Side-chain edits in a minibinder designed against a Metabacillus DUF2283 protein

The target is a DUF2283 domain-containing protein from Metabacillus.

Target sequence: MKAKLSYDSEADMGYIYLNANKEISIDLTEELEVNAFISIDIDKKKTIEGIELSADEAAGLRDLLYKGETYTKTDHPYLKTGHGFSLRISEKAVKSRYRVSGVTFCFAEDEYKGFIGIDLDIPEELS

Starting minibinder sequence: SSPLERRADELIKLLKALVHAEDPYEPKTIKYKNLVKENMDDFLDEVAEKYDPELAEEGRELFREFASKEPYNKSDVRKLAYIMRVLQREIREN

All structures and changes in binding described here are computed predictions, not experimental observations.

(1) The first candidate carries S75N in helix 4 of the binder, where Ser75 hydrogen-bonds to the target's Asp8 and Glu10 and rests against Glu10. The result is a large predicted loss, with no reliable placement on the target. Asparagine can also donate hydrogen bonds, so the difficulty probably lies in fitting its larger amide where a small hydroxyl sits. The starting design is retained.

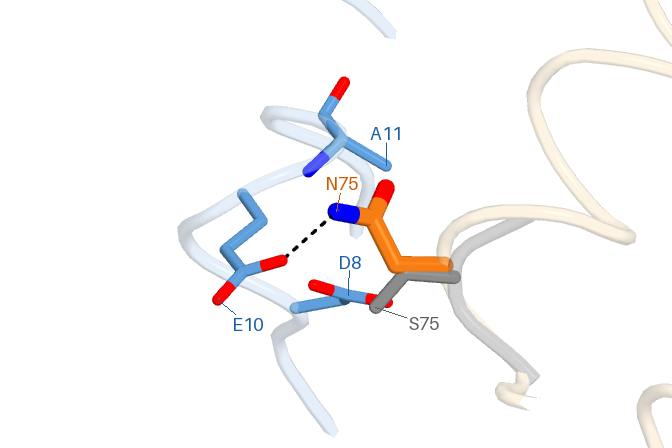
The S75N edit beside target Asp8, Glu10 and Ala11, with the old side chain in gray, the new one in orange and target residues in blue. Only one of the repeated predictions is pictured each time, with dashes for its possible hydrogen bonds; some don't hold up in repeat predictions, and the text doesn't count them.

(2) In helix 1, H20V replaces a histidine that lies against target Tyr15, Tyr17 and Ile24 and hydrogen-bonds to Tyr17. A large predicted loss follows, and His20 stays. The bound arrangement becomes uncertain, plausibly because a short, branched valine offers the tyrosines neither a flat ring nor a polar group.

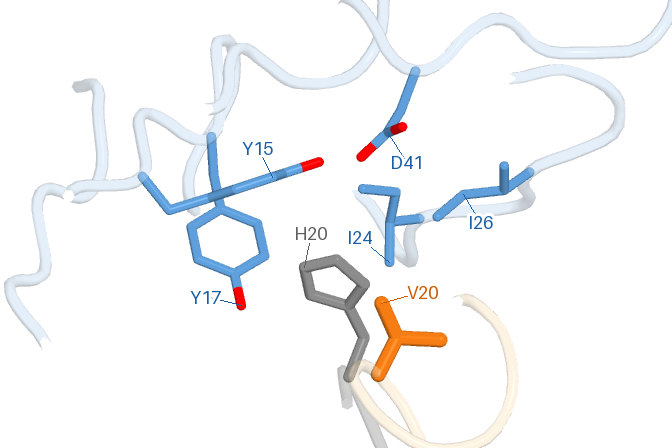
H20V among target Tyr15, Tyr17, Ile24 and Ile26.

(3) N73S/Y82F alters a loop asparagine that only grazes target Glu10 and a helix 4 tyrosine that contacts target Met13. The pair gives a predicted gain and becomes the best design so far. Binder Ser73 has no lasting contact, while Phe82 meets target Ser54 as well as Met13. Removing the hydroxyl may let the ring settle more closely, although neither edit is tested alone and either could contribute.

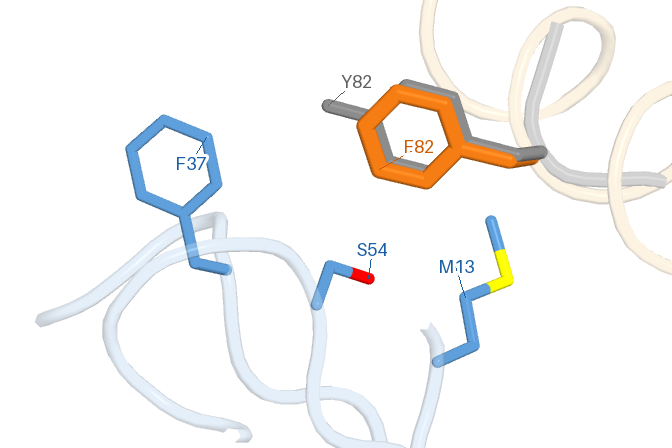
Y82F with target Met13, Phe37 and Ser54.

(4) S75E/R78H changes both the serine that hydrogen-bonds to target Asp8 and Glu10 and the arginine that forms a salt bridge with that aspartate. This candidate is set aside after a large predicted loss. No dependable complex emerges, but adding a carboxylate while removing a positive charge would be expected to suit this acidic patch poorly.

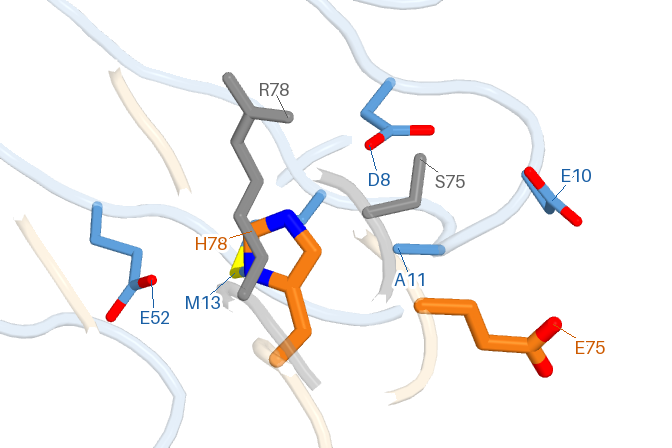
S75E/R78H near target Asp8, Glu10, Ala11 and Met13.

(5) I83K puts lysine in place of a helix 4 isoleucine that has no consistent contact with the target. The edit brings a predicted gain and is carried forward. Binder Lys83 also lacks a consistent partner, so direct contacts do not explain the result; longer-range attraction to the acidic target surface is one possibility.

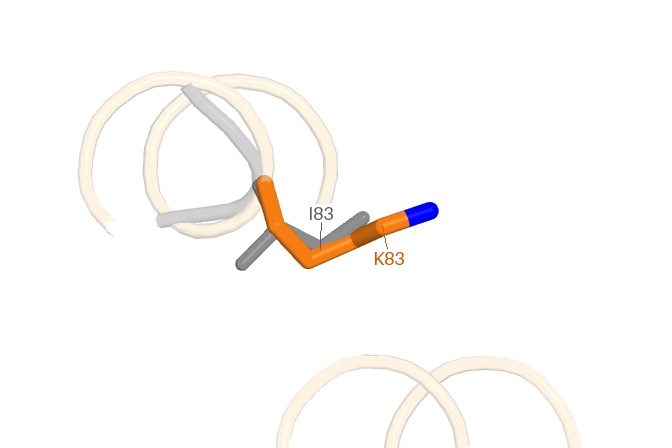
I83K, with no target residue near enough to be drawn.

(6) F82Q/R85S edits two neighbors on helix 4. In the best design so far, Phe82 touches target Met13, Phe37 and Ser54, while Arg85 lies against target Glu31 and Ser39 and forms salt bridges with Glu31 and Glu52. The predicted loss is large, and neither edit is kept. The binder cannot be placed with confidence, perhaps because it gives up a hydrophobic ring and a positive charge together; their separate costs are unknown.

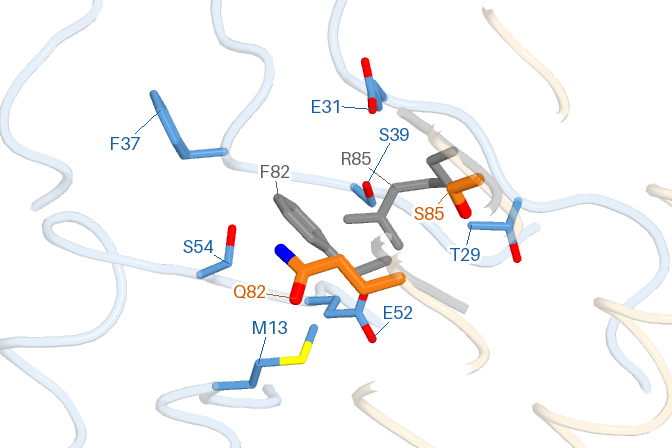
F82Q/R85S with target Met13, Glu31, Phe37, Ser39, Glu52 and Ser54.

(7) H20I replaces the binder histidine that now sits against target Tyr15, Tyr17, Ile24 and Ile26. It produces a large predicted loss and is discarded. Of these partners, Ile20 keeps only Ile26. The binder also shifts, so that its Lys13 no longer packs against target Asp27, nor its Arg85 against target Ser39. As with valine, a branched aliphatic group seems a poor substitute for the ring.

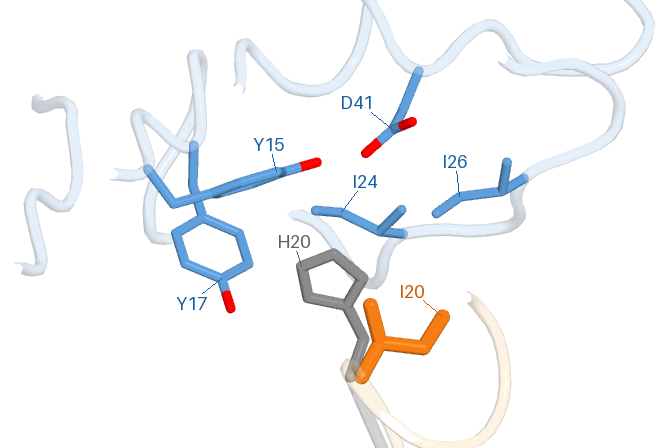
H20I beside target Tyr15, Tyr17, Ile24 and Ile26.

(8) R78M exchanges the arginine that touches and pairs with target Asp8 for a flexible, uncharged side chain. The outcome is a predicted loss, so Arg78 remains. Binder Met78 contacts target Asp8, Ala11 and Met13, and binder His20 recovers its hydrogen bond to target Tyr17. The broader packing apparently does not make up for the missing salt bridge.

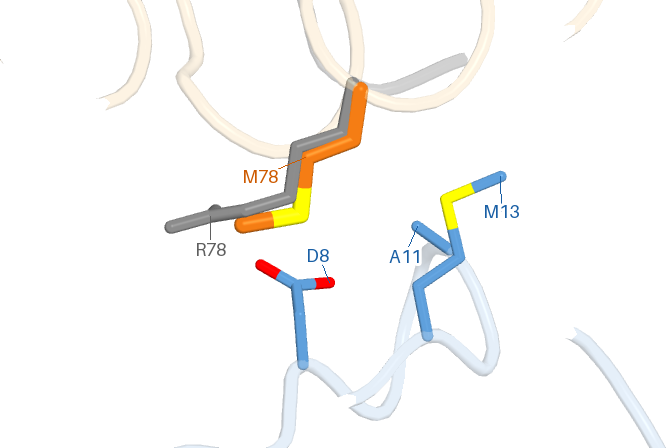
R78M with target Asp8, Ala11 and Met13.

(9) H20Y/F82V enlarges the ring facing target Tyr15, Tyr17, Ile24 and Ile26 and removes the ring facing target Met13, Phe37 and Ser54. Together the edits cause a large predicted loss, leaving the best design so far unchanged. Tyrosine may crowd one site while valine underfills the other, but there is no trustworthy structure against which to check either idea.

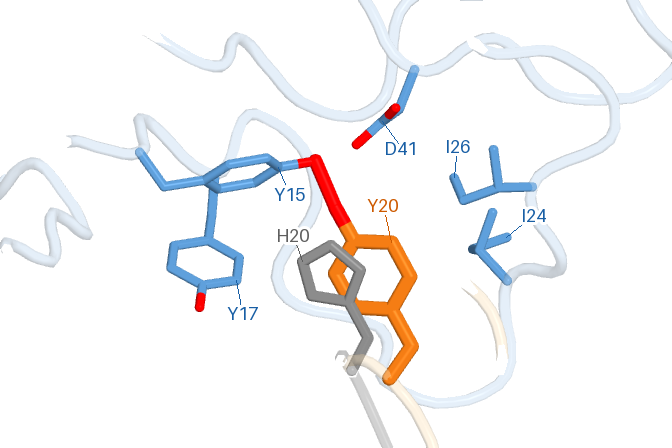
H20Y among target Tyr15, Tyr17, Ile24 and Ile26.

(10) Both edits in K16E/H20R fall on helix 1. Lys16 lies along target Ile26, Thr29 and Asp41 and forms salt bridges with Asp41 and Glu52, while His20 contacts the target's nearby tyrosines and isoleucines. The candidate shows a large predicted loss and is dropped. Its position on the target is unresolved. Glutamate would probably be repelled by the two acids, although the arginine may carry a cost of its own.

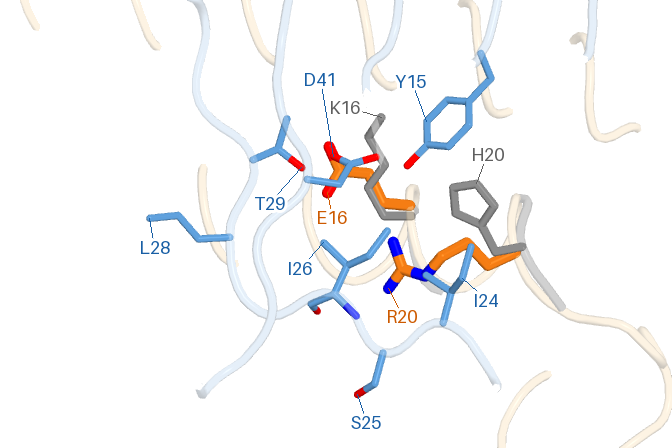
K16E/H20R laid onto the earlier design's pose, with target Tyr15, Ile24, Ile26, Thr29 and Asp41.

(11) K16T changes only the lysine that bridges target Asp41 and Glu52, this time to a short, neutral residue. Here too the predicted loss is large, and Lys16 is retained. No convincing binding mode is found even without an added negative charge, which suggests that the lysine's own reach and charge matter.

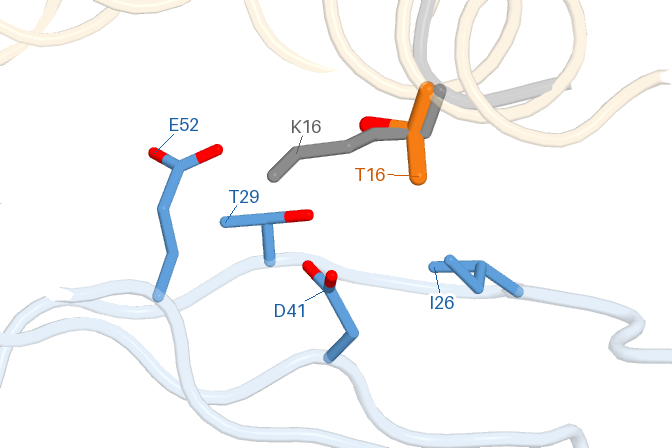
K16T superimposed on the earlier design's pose, beside target Ile26, Thr29, Asp41 and Glu52.

(12) K79H replaces a helix 4 lysine that contacts target Glu10 and Ala11 and forms a salt bridge with Glu10. A large predicted loss rules the edit out. His79 touches only target Ala11; binder Phe82 parts from target Phe37 and Ser54, and binder Arg85 from target Ser39. Binder His20 gains a hydrogen bond to target Tyr17, and binder Arg78 reaches target Ala11, but the missing charge pair and looser packing along helix 4 seem to outweigh these additions.

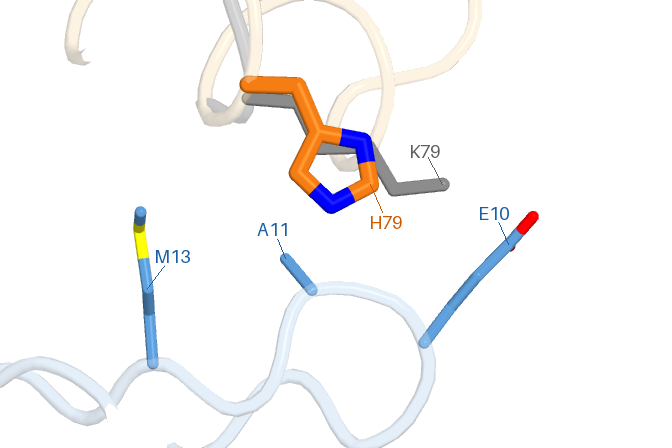
K79H near target Glu10, Ala11 and Met13.

(13) D9F/K79W introduces aromatic residues at Asp9, which just brushes target Leu28 from helix 1, and at Lys79, the partner of target Glu10 and Ala11. The combination ends in a large predicted loss and is not adopted. Phe9 meets target Asp27 and Leu28, Trp79 meets target Ala11 and Met13, and binder His20 hydrogen-bonds to target Tyr17. However, the Glu10 salt bridge disappears, and binder Phe82 again leaves target Phe37 and Ser54. The resemblance to K79H points to position 79, though the effect of D9F is not isolated.

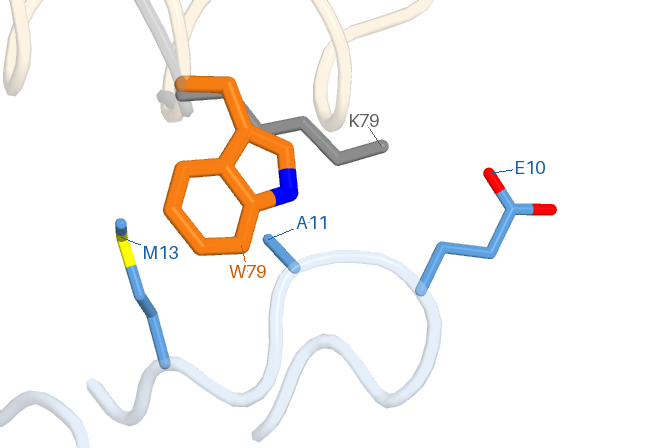
K79W with target Glu10, Ala11 and Met13.

(14) K16Y places an aromatic ring where the binder's lysine runs past target Ile26 and Thr29 to pair with Asp41 and Glu52. It incurs a large predicted loss, and the lysine stays. The complex is too uncertain to assign contacts. Taken with the glutamate and threonine candidates, this suggests a need for positive charge that bulk cannot meet.

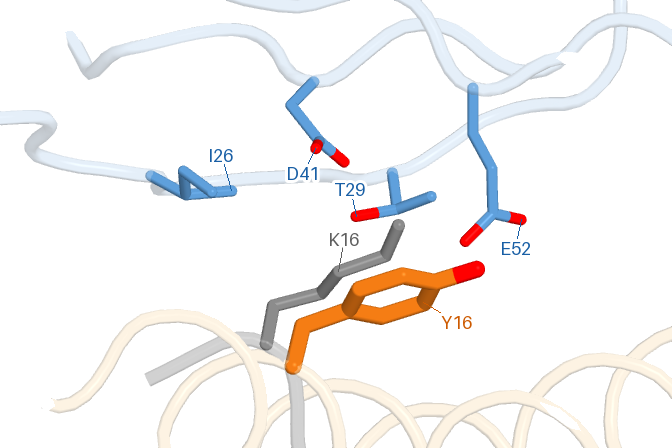
K16Y beside target Ile26, Thr29, Asp41 and Glu52.

(15) R78H now appears alone, replacing the arginine paired with target Asp8. The result is a large predicted loss, and the edit is rejected. Like methionine, His78 touches target Asp8, Ala11 and Met13 without a salt bridge, while binder His20 hydrogen-bonds to target Tyr17. In addition, binder Phe82 loses target Phe37 and binder Arg85 loses target Ser39, which may explain why the shorter, mostly neutral histidine costs more than methionine.

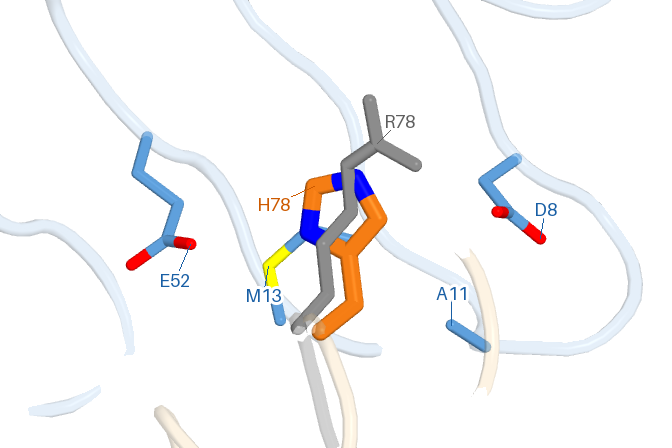
R78H with target Asp8, Ala11, Met13 and Glu52.

(16) Q88R substitutes arginine for a helix 4 glutamine with no regular target partner. A predicted gain makes this the best design so far. Arg88 hydrogen-bonds to the backbone of target Thr29 and forms a salt bridge with target Glu30, which binder Arg92 now also engages. Binder Arg85 trades its salt bridge with target Glu52 for a hydrogen bond to the backbone of target Ala36. The long, positive side chain probably helps by extending the interface to another acid.

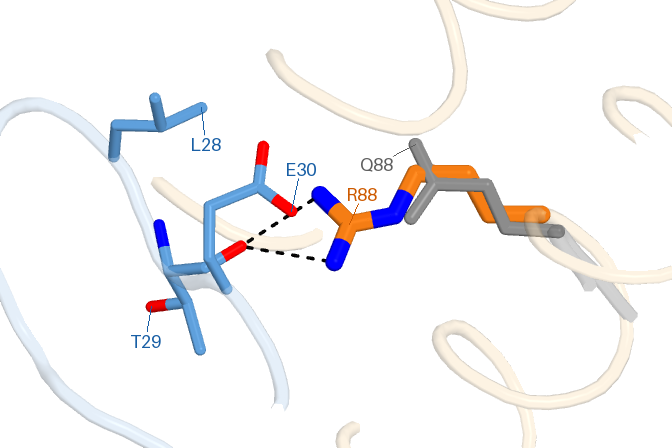
Q88R beside target Leu28, Thr29 and Glu30.

(17) R89K keeps the positive charge at a helix 4 position where arginine forms a salt bridge with target Glu31. Predicted binding is essentially unchanged, and Arg89 is kept. Lys89 makes no persistent contact, so this particular bridge appears dispensable, at least while the charge remains.

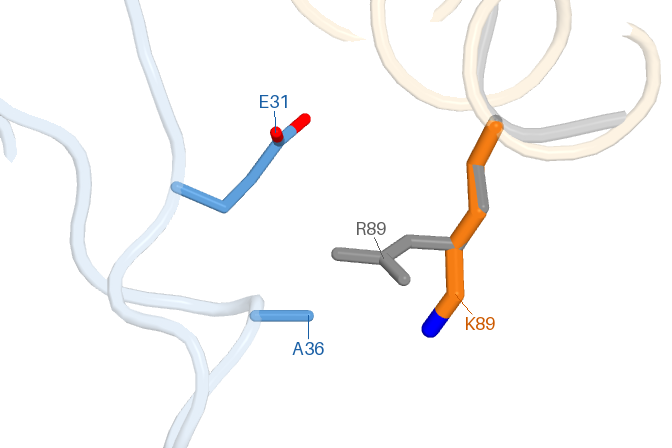
R89K near target Glu31 and Ala36.

(18) R88H/R89G removes two binder arginines, the first engaging target Thr29 and Glu30 and the second target Glu31. The candidate suffers a large predicted loss and is not carried forward. Neither new residue holds a target contact, binder Arg92 loses target Glu30, and binder Phe82 loses target Phe37. Binder Arg85 returns from target Ala36 to Glu52. Dismantling the network around Glu30 is a likely cause, although glycine also removes a charge and may destabilize the helix.

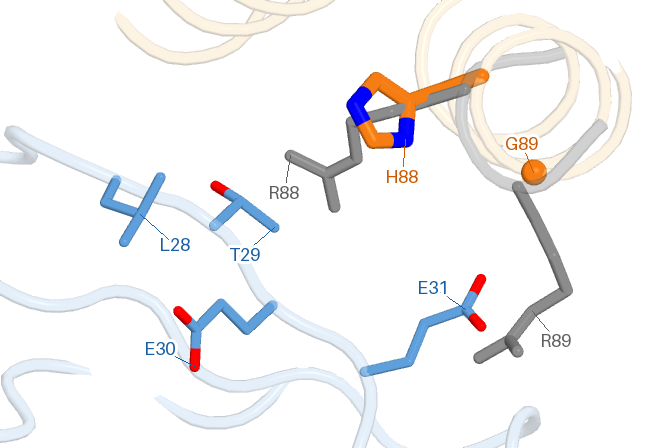
R88H/R89G with target Leu28, Thr29, Glu30 and Glu31.

The best design overall is candidate 16, which carries N73S/Y82F/I83K/Q88R and shows a large predicted gain over the start, with a confidently modelled interface.

Final sequence: SSPLERRADELIKLLKALVHAEDPYEPKTIKYKNLVKENMDDFLDEVAEKYDPELAEEGRELFREFASKEPYSKSDVRKLAFKMRVLRREIREN

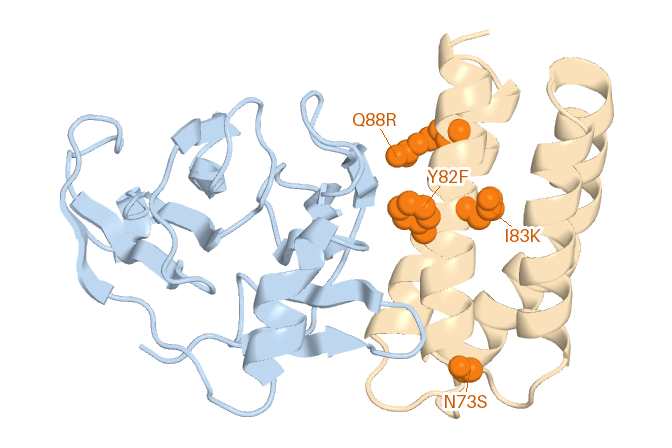
The whole final complex, with the target in pale blue, the binder in pale orange and the side chains that differ from the start as orange spheres.

Against this target, the predictions favor long, positive side chains on binder helices 1 and 4, each facing an acidic partner: Lys16 at target Asp41 and Glu52, Arg78 at target Asp8, Lys79 near target Glu10, and Arg88, joined by Arg92, at target Glu30. Binder Arg85 fits this pattern at target Glu31, although it is never edited alone. Binder position 89 accepts lysine or arginine, and position 83 favors lysine over isoleucine without a steady contact.

Elsewhere the predictions favor particular shapes: a small serine at binder position 75 for target Asp8 and Glu10, and histidine at position 20 against target Tyr15, Tyr17 and Ile24. Paired edits also support an aromatic ring at binder position 82, with phenylalanine meeting target Met13, Phe37 and Ser54. The predictions argue against enlarging the binder's Ser75, replacing its His20, setting acids opposite the target's acids, or trading the charges at positions 16, 78 and 79 for neutral side chains, even when these touch more of the target.